The target is the RNA-binding protein KhpA from the Terrabacteria group.

Target sequence: MEELILFIARQLVDHPEAVQVRQTRGPKGLVYRLSVSPKDKGKIIGKDGRIIAAIRDILEAAAARQGREVTLEVV

Starting antibody Fv, with heavy (HC) and light (LC) chains each numbered sequentially: VH: QVQLQESGPGLVEPSGTLSLTCAVSGGSSDSDYYWTWVRQTPGTGLEWIGEISYDENKFYNPSLKSRVTISVDKSKNQFSLKLSSVIAADTAAYYCARLDQELQVIDYWGQGTLVTVSS VL: DIQMTQSPSSLSASVGDRVSITCRASQNIITYLNWYQQKPGKAPKLLINAASNRQSGVPSRVSGSGSGTDFTLTISSLQSEDFATYYCQQDKHASWTFGQGTKVEIK

The two are predicted to dock like this:
Amino acid sequence: MEELILFIARQLVDHPEAVQVRQTRGPKGLVYRLSVSPKDKGKIIGKDGRIIAAIRDILEAAAARQGREVTLEVV
Amino acid sequence: QVQLQESGPGLVEPSGTLSLTCAVSGGSSDSDYYWTWVRQTPGTGLEWIGEISYDENKFYNPSLKSRVTISVDKSKNQFSLKLSSVIAADTAAYYCARLDQELQVIDYWGQGTLVTVSS
Amino acid sequence: DIQMTQSPSSLSASVGDRVSITCRASQNIITYLNWYQQKPGKAPKLLINAASNRQSGVPSRVSGSGSGTDFTLTISSLQSEDFATYYCQQDKHASWTFGQGTKVEIK
Repeated sequence: MEELILFIARQLVDHPEAVQVRQTRGPKGLVYRLSVSPKDKGKIIGKDGRIIAAIRDILEAAAARQGREVTLEVV
Repeated sequence: QVQLQESGPGLVEPSGTLSLTCAVSGGSSDSDYYWTWVRQTPGTGLEWIGEISYDENKFYNPSLKSRVTISVDKSKNQFSLKLSSVIAADTAAYYCARLDQELQVIDYWGQGTLVTVSS
Repeated sequence: DIQMTQSPSSLSASVGDRVSITCRASQNIITYLNWYQQKPGKAPKLLINAASNRQSGVPSRVSGSGSGTDFTLTISSLQSEDFATYYCQQDKHASWTFGQGTKVEIK
């Protein structure tokens, strides 16, 4: 899961060396917290949030194969 | 100020079920916290077992997941650990703890209780 | 699974000595490393979070450093209250793992 988020994010940003992922606990379960350069945040979110929504859909499908729920947050 | 206290049998037979309760006093039961179990063996150190939130979100150590059940009783401000099919290697001091999910740290620990797996 | 390896397993030192404990992670954990102190019969106490952030009430002689895979806890002038066992722990992953501990004993 973490490696998948790192891989996708690094392909979308201008500063791949600044991409970090941490797995934490949140109010609704496990949360993957994606950090990128501030200049790249828009590239992860995309117009009308379409890019981050697509990333979330992939992660949710992958987690469902393992019987799990996941949340992705951009910090 | 929060206090946590473990209770339960100190001796469990092999293949039996270890059952502990943690009573929480002075604290909050809101969704900002996870209620955590950690164990410690004299020779191997600390091992995280798992946790539960007030809303019953649960996380278990993958190596123990098939044997672990953690539950919360909101009305008694208590949470519990059950570990099934115990073996000698499960002999340890068991701690309950509160995890602040925003800071991702344990801010309060119980006193710990020794549980021995032996016939 | 992120494995944490501490060294040394134990050390003996005198009051006033400078001591260092190292912790190595099996993979890059950035700075998501905590240090705990545990005295006999007591629960662990958080000293350092995020590799270098000293907790409230922790004296300035106790410091943490490092990033990536290699981390160090340093006590610059050992005091009698510092004799304890120290553990590192990673929280980059929700499945927390701890080092095996370093016992600091009086010489």

All structures and effects described here come from computation, not from experiment.

The first variant changes HC Tyr34 to Gln and LC Tyr32 to Glu. In the starting design, which serves as the reference, Tyr34 lies against target Arg25 and hydrogen-bonds to the target Gly26 backbone, while Tyr32 rests on target Arg22. The variant is predicted to bind much worse. Gln34 keeps the old contacts and Glu32 adds a salt bridge, but HC Phe59 loses touch with target Arg25 and Gly29. Flat rings may support these arginines better than flexible polar side chains do.

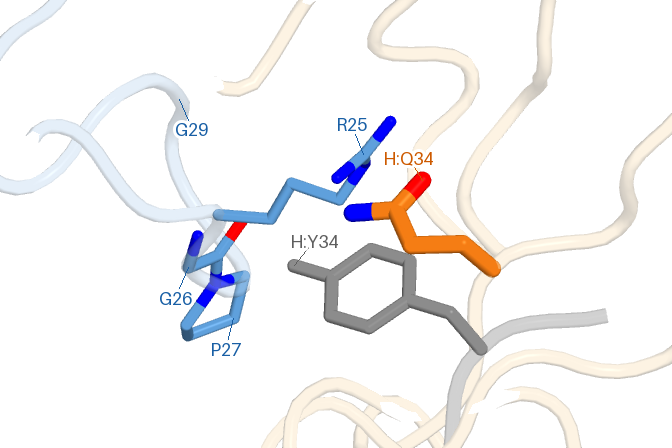
HC Tyr34 to Gln near target Arg25, Gly26, Pro27 and Gly29, with the old side chain gray, the new one orange and the target blue. These views use one predicted model apiece and draw its polar contacts as dashes; only those that persist from model to model count as bonds in the text.

Next, LC Lys92 goes to His and LC Ser95 to Lys. Lys92 forms a salt bridge with target Glu2 and a backbone hydrogen bond with target Gln23, which Ser95 only grazes. The modelled interaction gets weaker. His92 keeps the backbone bond but trades the salt bridge for a hydrogen bond to the target Val21 backbone, and Lys95 hardly reaches the target. The lost charge pair and rearranged packing around target Arg25 are plausible causes.

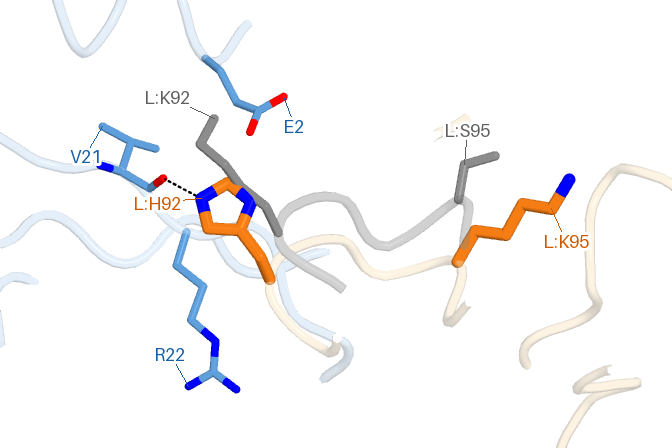
LC Lys92 to His and Ser95 to Lys, with target Glu2, Val21 and Arg22.

Another variant takes LC Tyr32 to Gln and LC His93 to Arg. Tyr32 covers target Arg22, whereas His93 only brushes target Glu2 and Gln23. Predicted binding is far worse. The model cannot place this antibody reliably, so no contacts are available to explain the result.

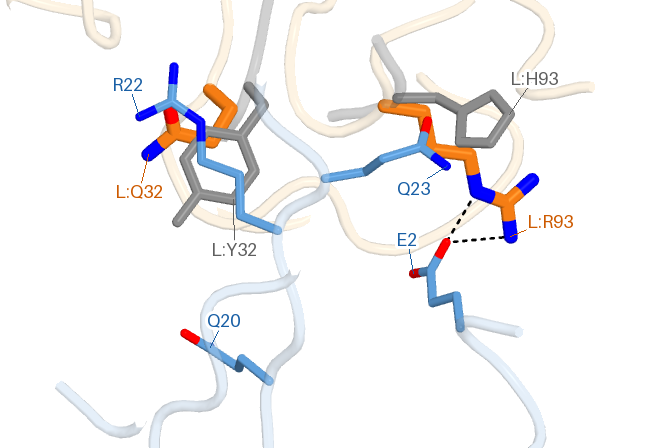
LC His93 to Arg and Tyr32 to Gln, with target Glu2, Gln20, Arg22 and Gln23.

HC Tyr34 to Ala, HC Gln101 to Phe and LC Ala94 to Glu come together. Tyr34 holds target Arg25 and Gly26, Gln101 lies on target Gly26 and Pro27, and Ala94 packs and hydrogen-bonds against target Gln23 and Arg25. The modelled interaction becomes much weaker. Phe101 extends to target Arg25 and Arg33, and Glu94 pairs with target Arg68, but Ala34 makes no lasting contact and Glu94 lets go of Gln23. The new contacts apparently cannot replace those lost.

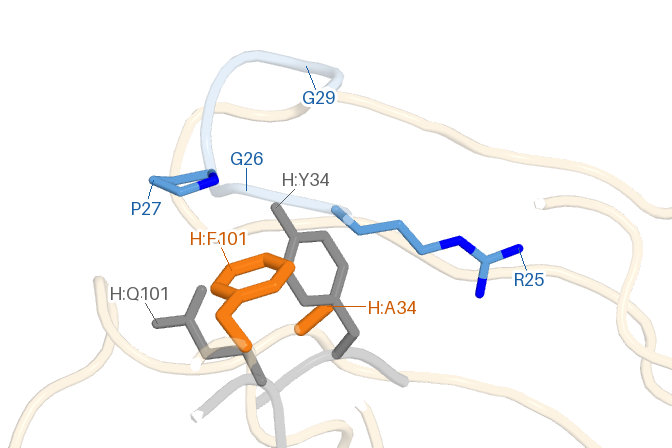
HC Gln101 to Phe and Tyr34 to Ala, with target Arg25, Gly26, Pro27 and Gly29.

The next mutations are HC Gln101 to Asp, HC Gln104 to Thr and LC Trp96 to Asp. Gln101 touches target Gly26 and Pro27, Gln104 touches target Thr24 and bonds to the target Arg25 backbone, and Trp96 lies against Arg25. This variant is expected to bind far worse. No dependable complex emerges, although shortening all these side chains may strip away support around Arg25.

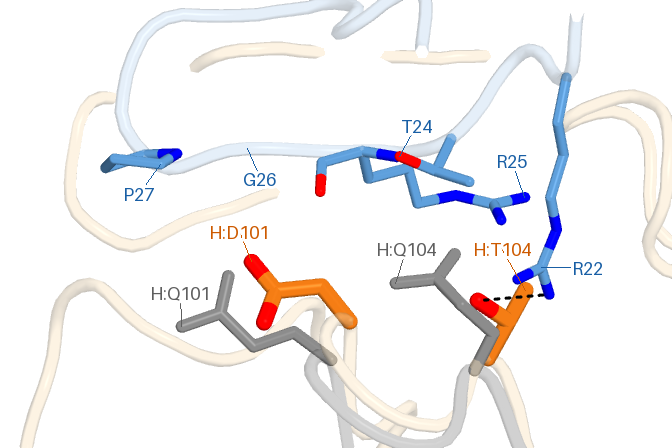
HC Gln104 to Thr and Gln101 to Asp, with target Arg22, Thr24, Arg25, Gly26 and Pro27.

HC Asp55 to Glu is combined with LC Tyr32 to Asn. Asp55 skims target Pro27, and Tyr32 packs against target Arg22. Binding is predicted to be worse. Glu55 has no steady partner, while Asn32 still touches Arg22 and adds a hydrogen bond to it. That bond may be a poor substitute for a broad aromatic face.

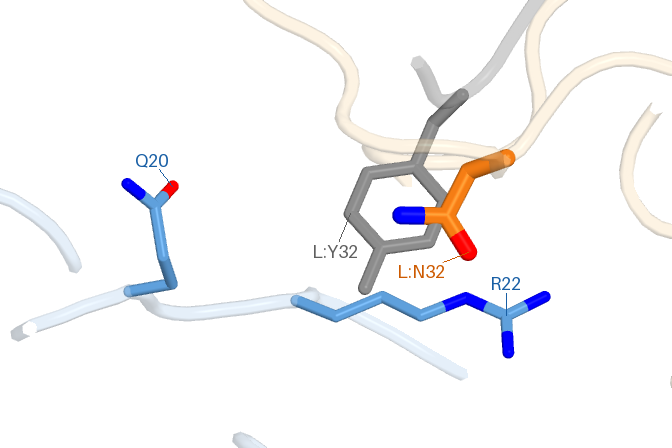
LC Tyr32 to Asn, with target Gln20 and Arg22.

In LC CDR3, His93 now goes to Arg and Ala94 to Val. His93 has only glancing contact with target Glu2 and Gln23, while Ala94 sits against target Gln23 and Arg25. The modelled interaction gets stronger, and this variant becomes the reference. Arg93 forms a salt bridge with Glu2 and packs on Gln23. Val94 still hydrogen-bonds through the backbone to Gln23 and Arg25, and extends its packing to target Thr24 and Leu30. Either gain could be responsible. Arg93 also appeared with Gln32, which casts suspicion on the loss of Tyr32 in that variant.

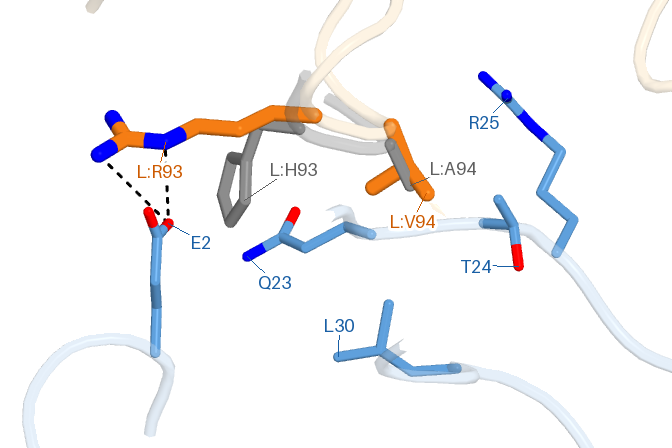
LC Ala94 to Val and His93 to Arg, with target Glu2, Gln23, Thr24, Arg25 and Leu30.

HC Asp55 to Lys is paired with HC Gln101 to Glu. In the reference, Asp55 grazes target Pro27 and Gln101 rests on target Gly26. The pair is predicted to bind better, and both mutations are carried forward. Lys55 remains peripheral, while Glu101 touches both Gly26 and Pro27. A negative charge may suit this basic stretch of the target, but no new salt bridge appears and the contacts explain little.

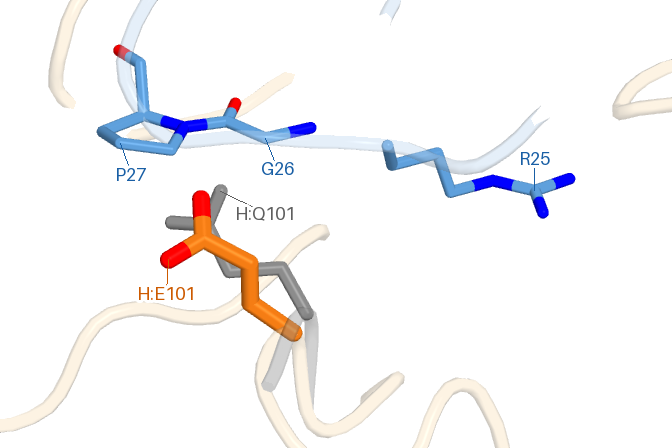
HC Gln101 to Glu, with target Arg25, Gly26 and Pro27.

The following variant changes HC Asn57 to Ile, LC Lys92 to Gln and LC Arg93 to Asn. Asn57 bonds to the target Pro27 backbone and touches target Lys28 and Gly29, while Lys92 and Arg93 each pair with target Glu2. The modelled interaction weakens. Ile57 keeps the packing without the hydrogen bond, Gln92 turns to the target Val21 backbone, and Asn93 touches only target Gln23. Leaving Glu2 without these partners is a likely cost.

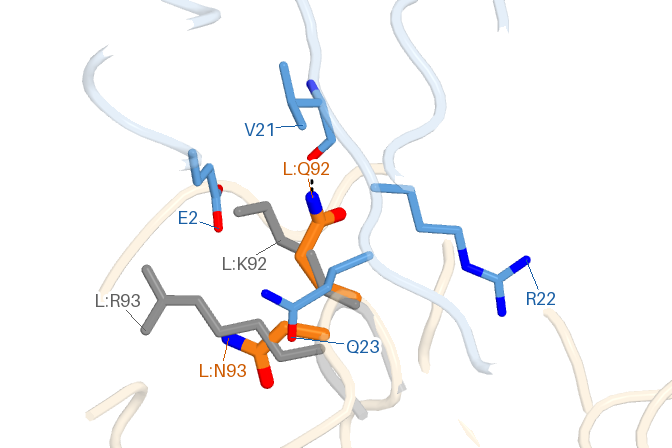
LC Lys92 to Gln and Arg93 to Asn, with target Glu2, Val21, Arg22 and Gln23.

HC Asn57 to Ile is also tested with LC Ile30 to Arg and LC Val94 to Ile. Asn57 lines target Pro27 through Gly29, Ile30 touches target Gln20, and Val94 fits against target Gln23, Thr24, Arg25 and Leu30. Predicted binding is worse. Ile57 again lacks the Pro27 bond, and Arg30 adds one to target Ser35. Ile94 packs only on Leu30 and loses the backbone bond to Arg25, suggesting that it is too bulky to sit close to the strand.

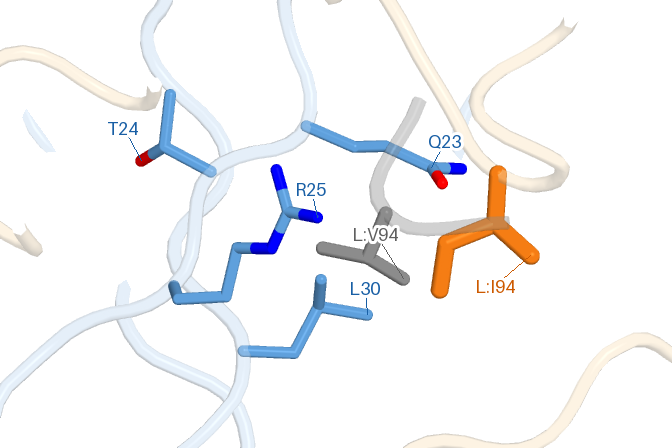
LC Val94 to Ile, with target Gln23, Thr24, Arg25 and Leu30.

HC Glu101 to Trp accompanies LC Tyr32 to Ala. Glu101 lies on target Gly26 and Pro27, and Tyr32 on target Arg22. The result is a weaker modelled interaction. Trp101 adds contact with target Arg25, but Ala32 scarcely reaches Arg22. Uncovering that arginine may be the cost, though the lost charge at HC 101 could also matter.

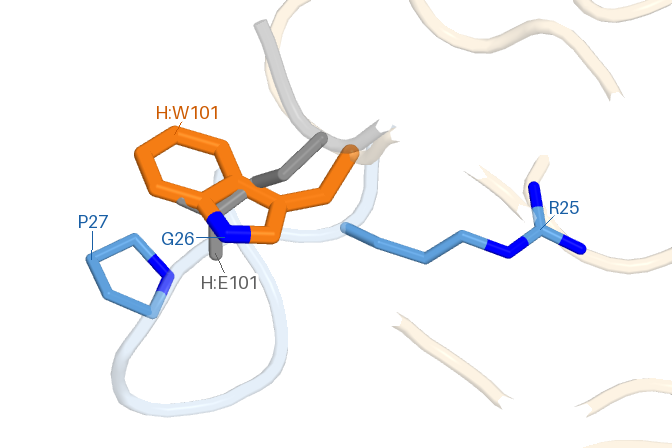
HC Glu101 to Trp, with target Arg25, Gly26 and Pro27.

An all-HC variant takes Ser28 to Pro, Asn57 to Ile and Asp100 to Thr. Only Asn57 has steady contacts, with target Pro27, Lys28 and Gly29. Predicted binding is essentially unchanged, and the reference stays. Pro28 and Thr100 remain clear of the target, and Ile57 keeps its packing but loses the Pro27 hydrogen bond. That bond thus seems dispensable, which points to the LC mutations in the earlier Ile57 variants.

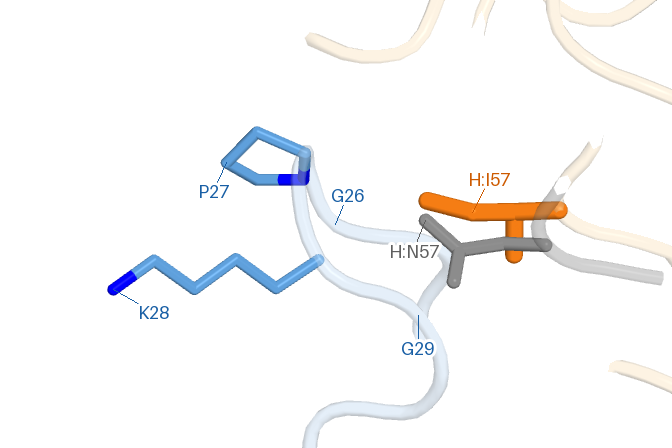
HC Asn57 to Ile, with target Gly26, Pro27, Lys28 and Gly29.

HC Tyr34 to Trp is joined by LC Lys92 to Asn. Tyr34 engages target Arg25 and the Gly26 backbone, and Lys92 engages target Glu2 and the Gln23 backbone. This variant is predicted to bind worse. Trp34 packs on target Arg25 and Gly29 without bonding to Gly26. Asn92, like His and Gln before it, gives up Glu2 for the target Val21 backbone. Either lost polar contact could account for the decline.

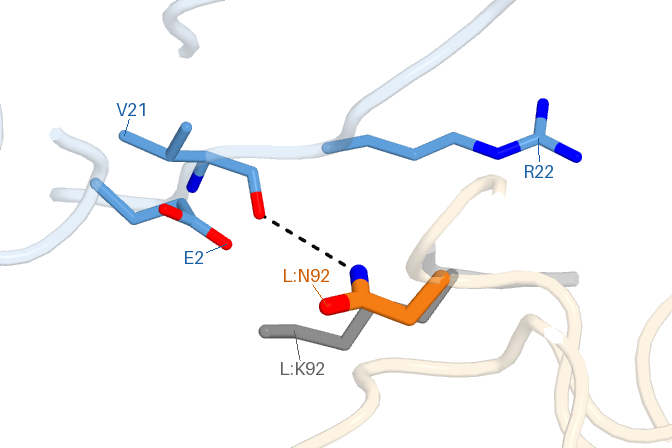
LC Lys92 to Asn, with target Glu2, Val21 and Arg22.

Next come HC Tyr34 to Gly and LC Arg93 to Lys. Tyr34 supports target Arg25 and Gly26, while Arg93 pairs with target Glu2 and touches target Gln23. The modelled interaction weakens sharply. Gly34 makes no stable contact, and Lys93 barely meets its partners despite keeping the charge. Removing the ring probably leaves a gap beside Arg25, and charge alone seems insufficient at LC 93.

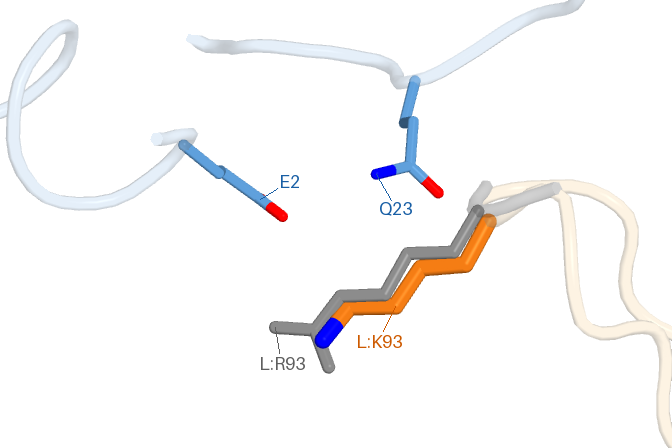
LC Arg93 to Lys, with target Glu2 and Gln23.

An all-LC variant changes Ile30 to Tyr, Arg93 to Tyr and Ser95 to Gln. Ile30 touches target Gln20, Arg93 contacts target Glu2 and Gln23, and Ser95 has no steady partner. It is predicted to bind better and becomes the reference. Tyr30 stays on Gln20, Gln95 remains uninvolved, and LC Val94 loses contact with target Leu30. Tyr93 hydrogen-bonds to Glu2 and packs on both Glu2 and Gln23. Reach and packing may therefore matter more than charge here, though Tyr30 could share the credit.

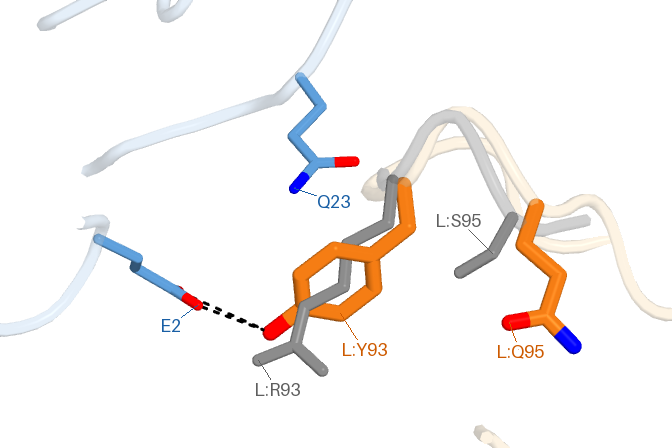
LC Arg93 to Tyr and Ser95 to Gln, with target Glu2 and Gln23.

HC Tyr34 to Arg is made together with HC Phe59 to Trp. Both original rings flank target Arg25, with Tyr34 also bonding to target Gly26 and Phe59 covering target Gly29 and Leu30. Predicted binding becomes much worse. Each replacement touches only Arg25, and HC Asn57 and Leu99 lose packing too. A positive charge beside an arginine and an oversized ring could each disturb this site.

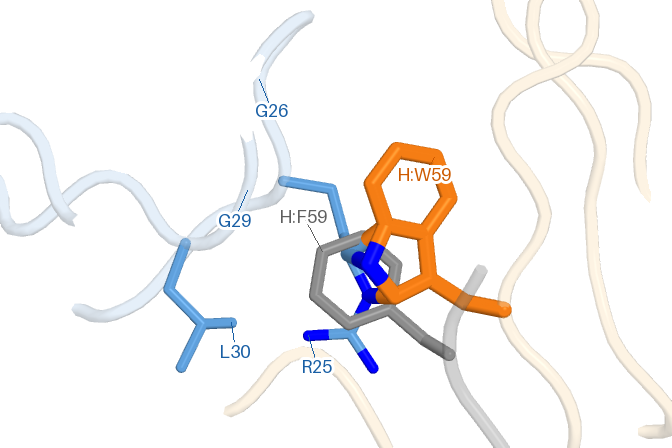
HC Phe59 to Trp, with target Arg25, Gly26, Gly29 and Leu30.

HC Tyr34 to Trp is also combined with LC Val94 to Leu. Tyr34 contacts target Arg25 and Gly26, and Val94 lies along target Gln23 through Arg25. The modelled interaction is weaker. Trp34 again lacks the Gly26 bond. Leu94 reaches target Leu30 but, like Ile94, loses the backbone bond to Arg25. The extra bulk seems to come at the expense of close backbone contact.

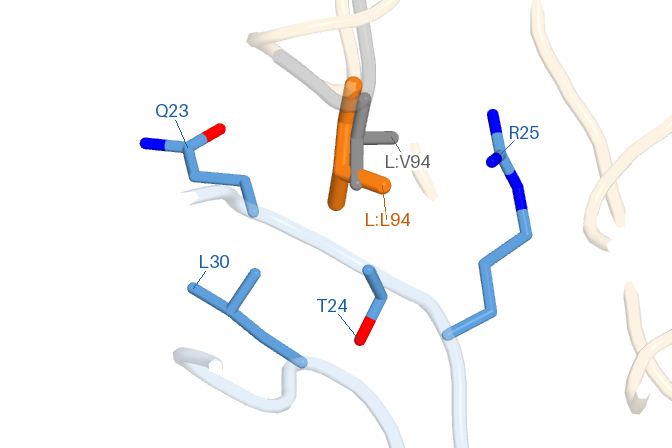
LC Val94 to Leu, with target Gln23, Thr24, Arg25 and Leu30.

The best design carries HC Lys55 and Glu101 with LC Tyr30, Tyr93, Val94 and Gln95. It has a confidently modelled interface and is predicted to bind far better than the starting design.

Its sequence is: VH: QVQLQESGPGLVEPSGTLSLTCAVSGGSSDSDYYWTWVRQTPGTGLEWIGEISYKENKFYNPSLKSRVTISVDKSKNQFSLKLSSVIAADTAAYYCARLDEELQVIDYWGQGTLVTVSS VL: DIQMTQSPSSLSASVGDRVSITCRASQNIYTYLNWYQQKPGKAPKLLINAASNRQSGVPSRVSGSGSGTDFTLTISSLQSEDFATYYCQQDKYVQWTFGQGTKVEIK

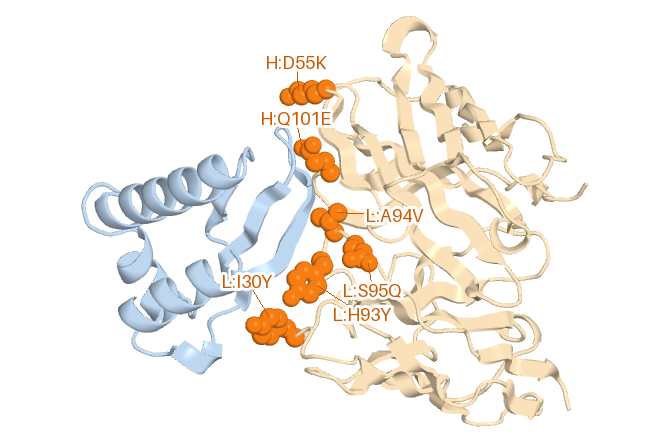
The whole final complex, with the target pale blue, the antibody pale orange and the side chains that differ from the start as orange spheres.

Because the mutations came in groups, individual preferences remain inferences. The predictions favor a binder that follows the target strand from Gln20 into the loop at Pro27 and surrounds Arg25. HC Tyr34, Phe59 and Leu99 and LC Trp96 pack around that arginine, HC Glu51 answers its charge, and HC Gln104 bonds to its backbone. Target Arg22 is best served by the ring of LC Tyr32 and the acid of LC Asp91. Target Glu2 favors a positive Lys at LC 92 and a long side chain at LC 93 that both bonds and packs, such as Tyr or Arg. LC 94 suits a compact hydrophobic residue, with Val preserving the backbone bonds to target Gln23 and Arg25. At the edges, the favored design places HC Glu101 on target Gly26 and Pro27 and LC Tyr30 on target Gln20, while HC 57 appears tolerant.

The predictions argue against replacing HC Tyr34, LC Tyr32 or LC Lys92, since every variant that does so falls behind its reference. They also disfavor anything larger than Val at LC 94, and trading established packing for a new salt bridge or hydrogen bond.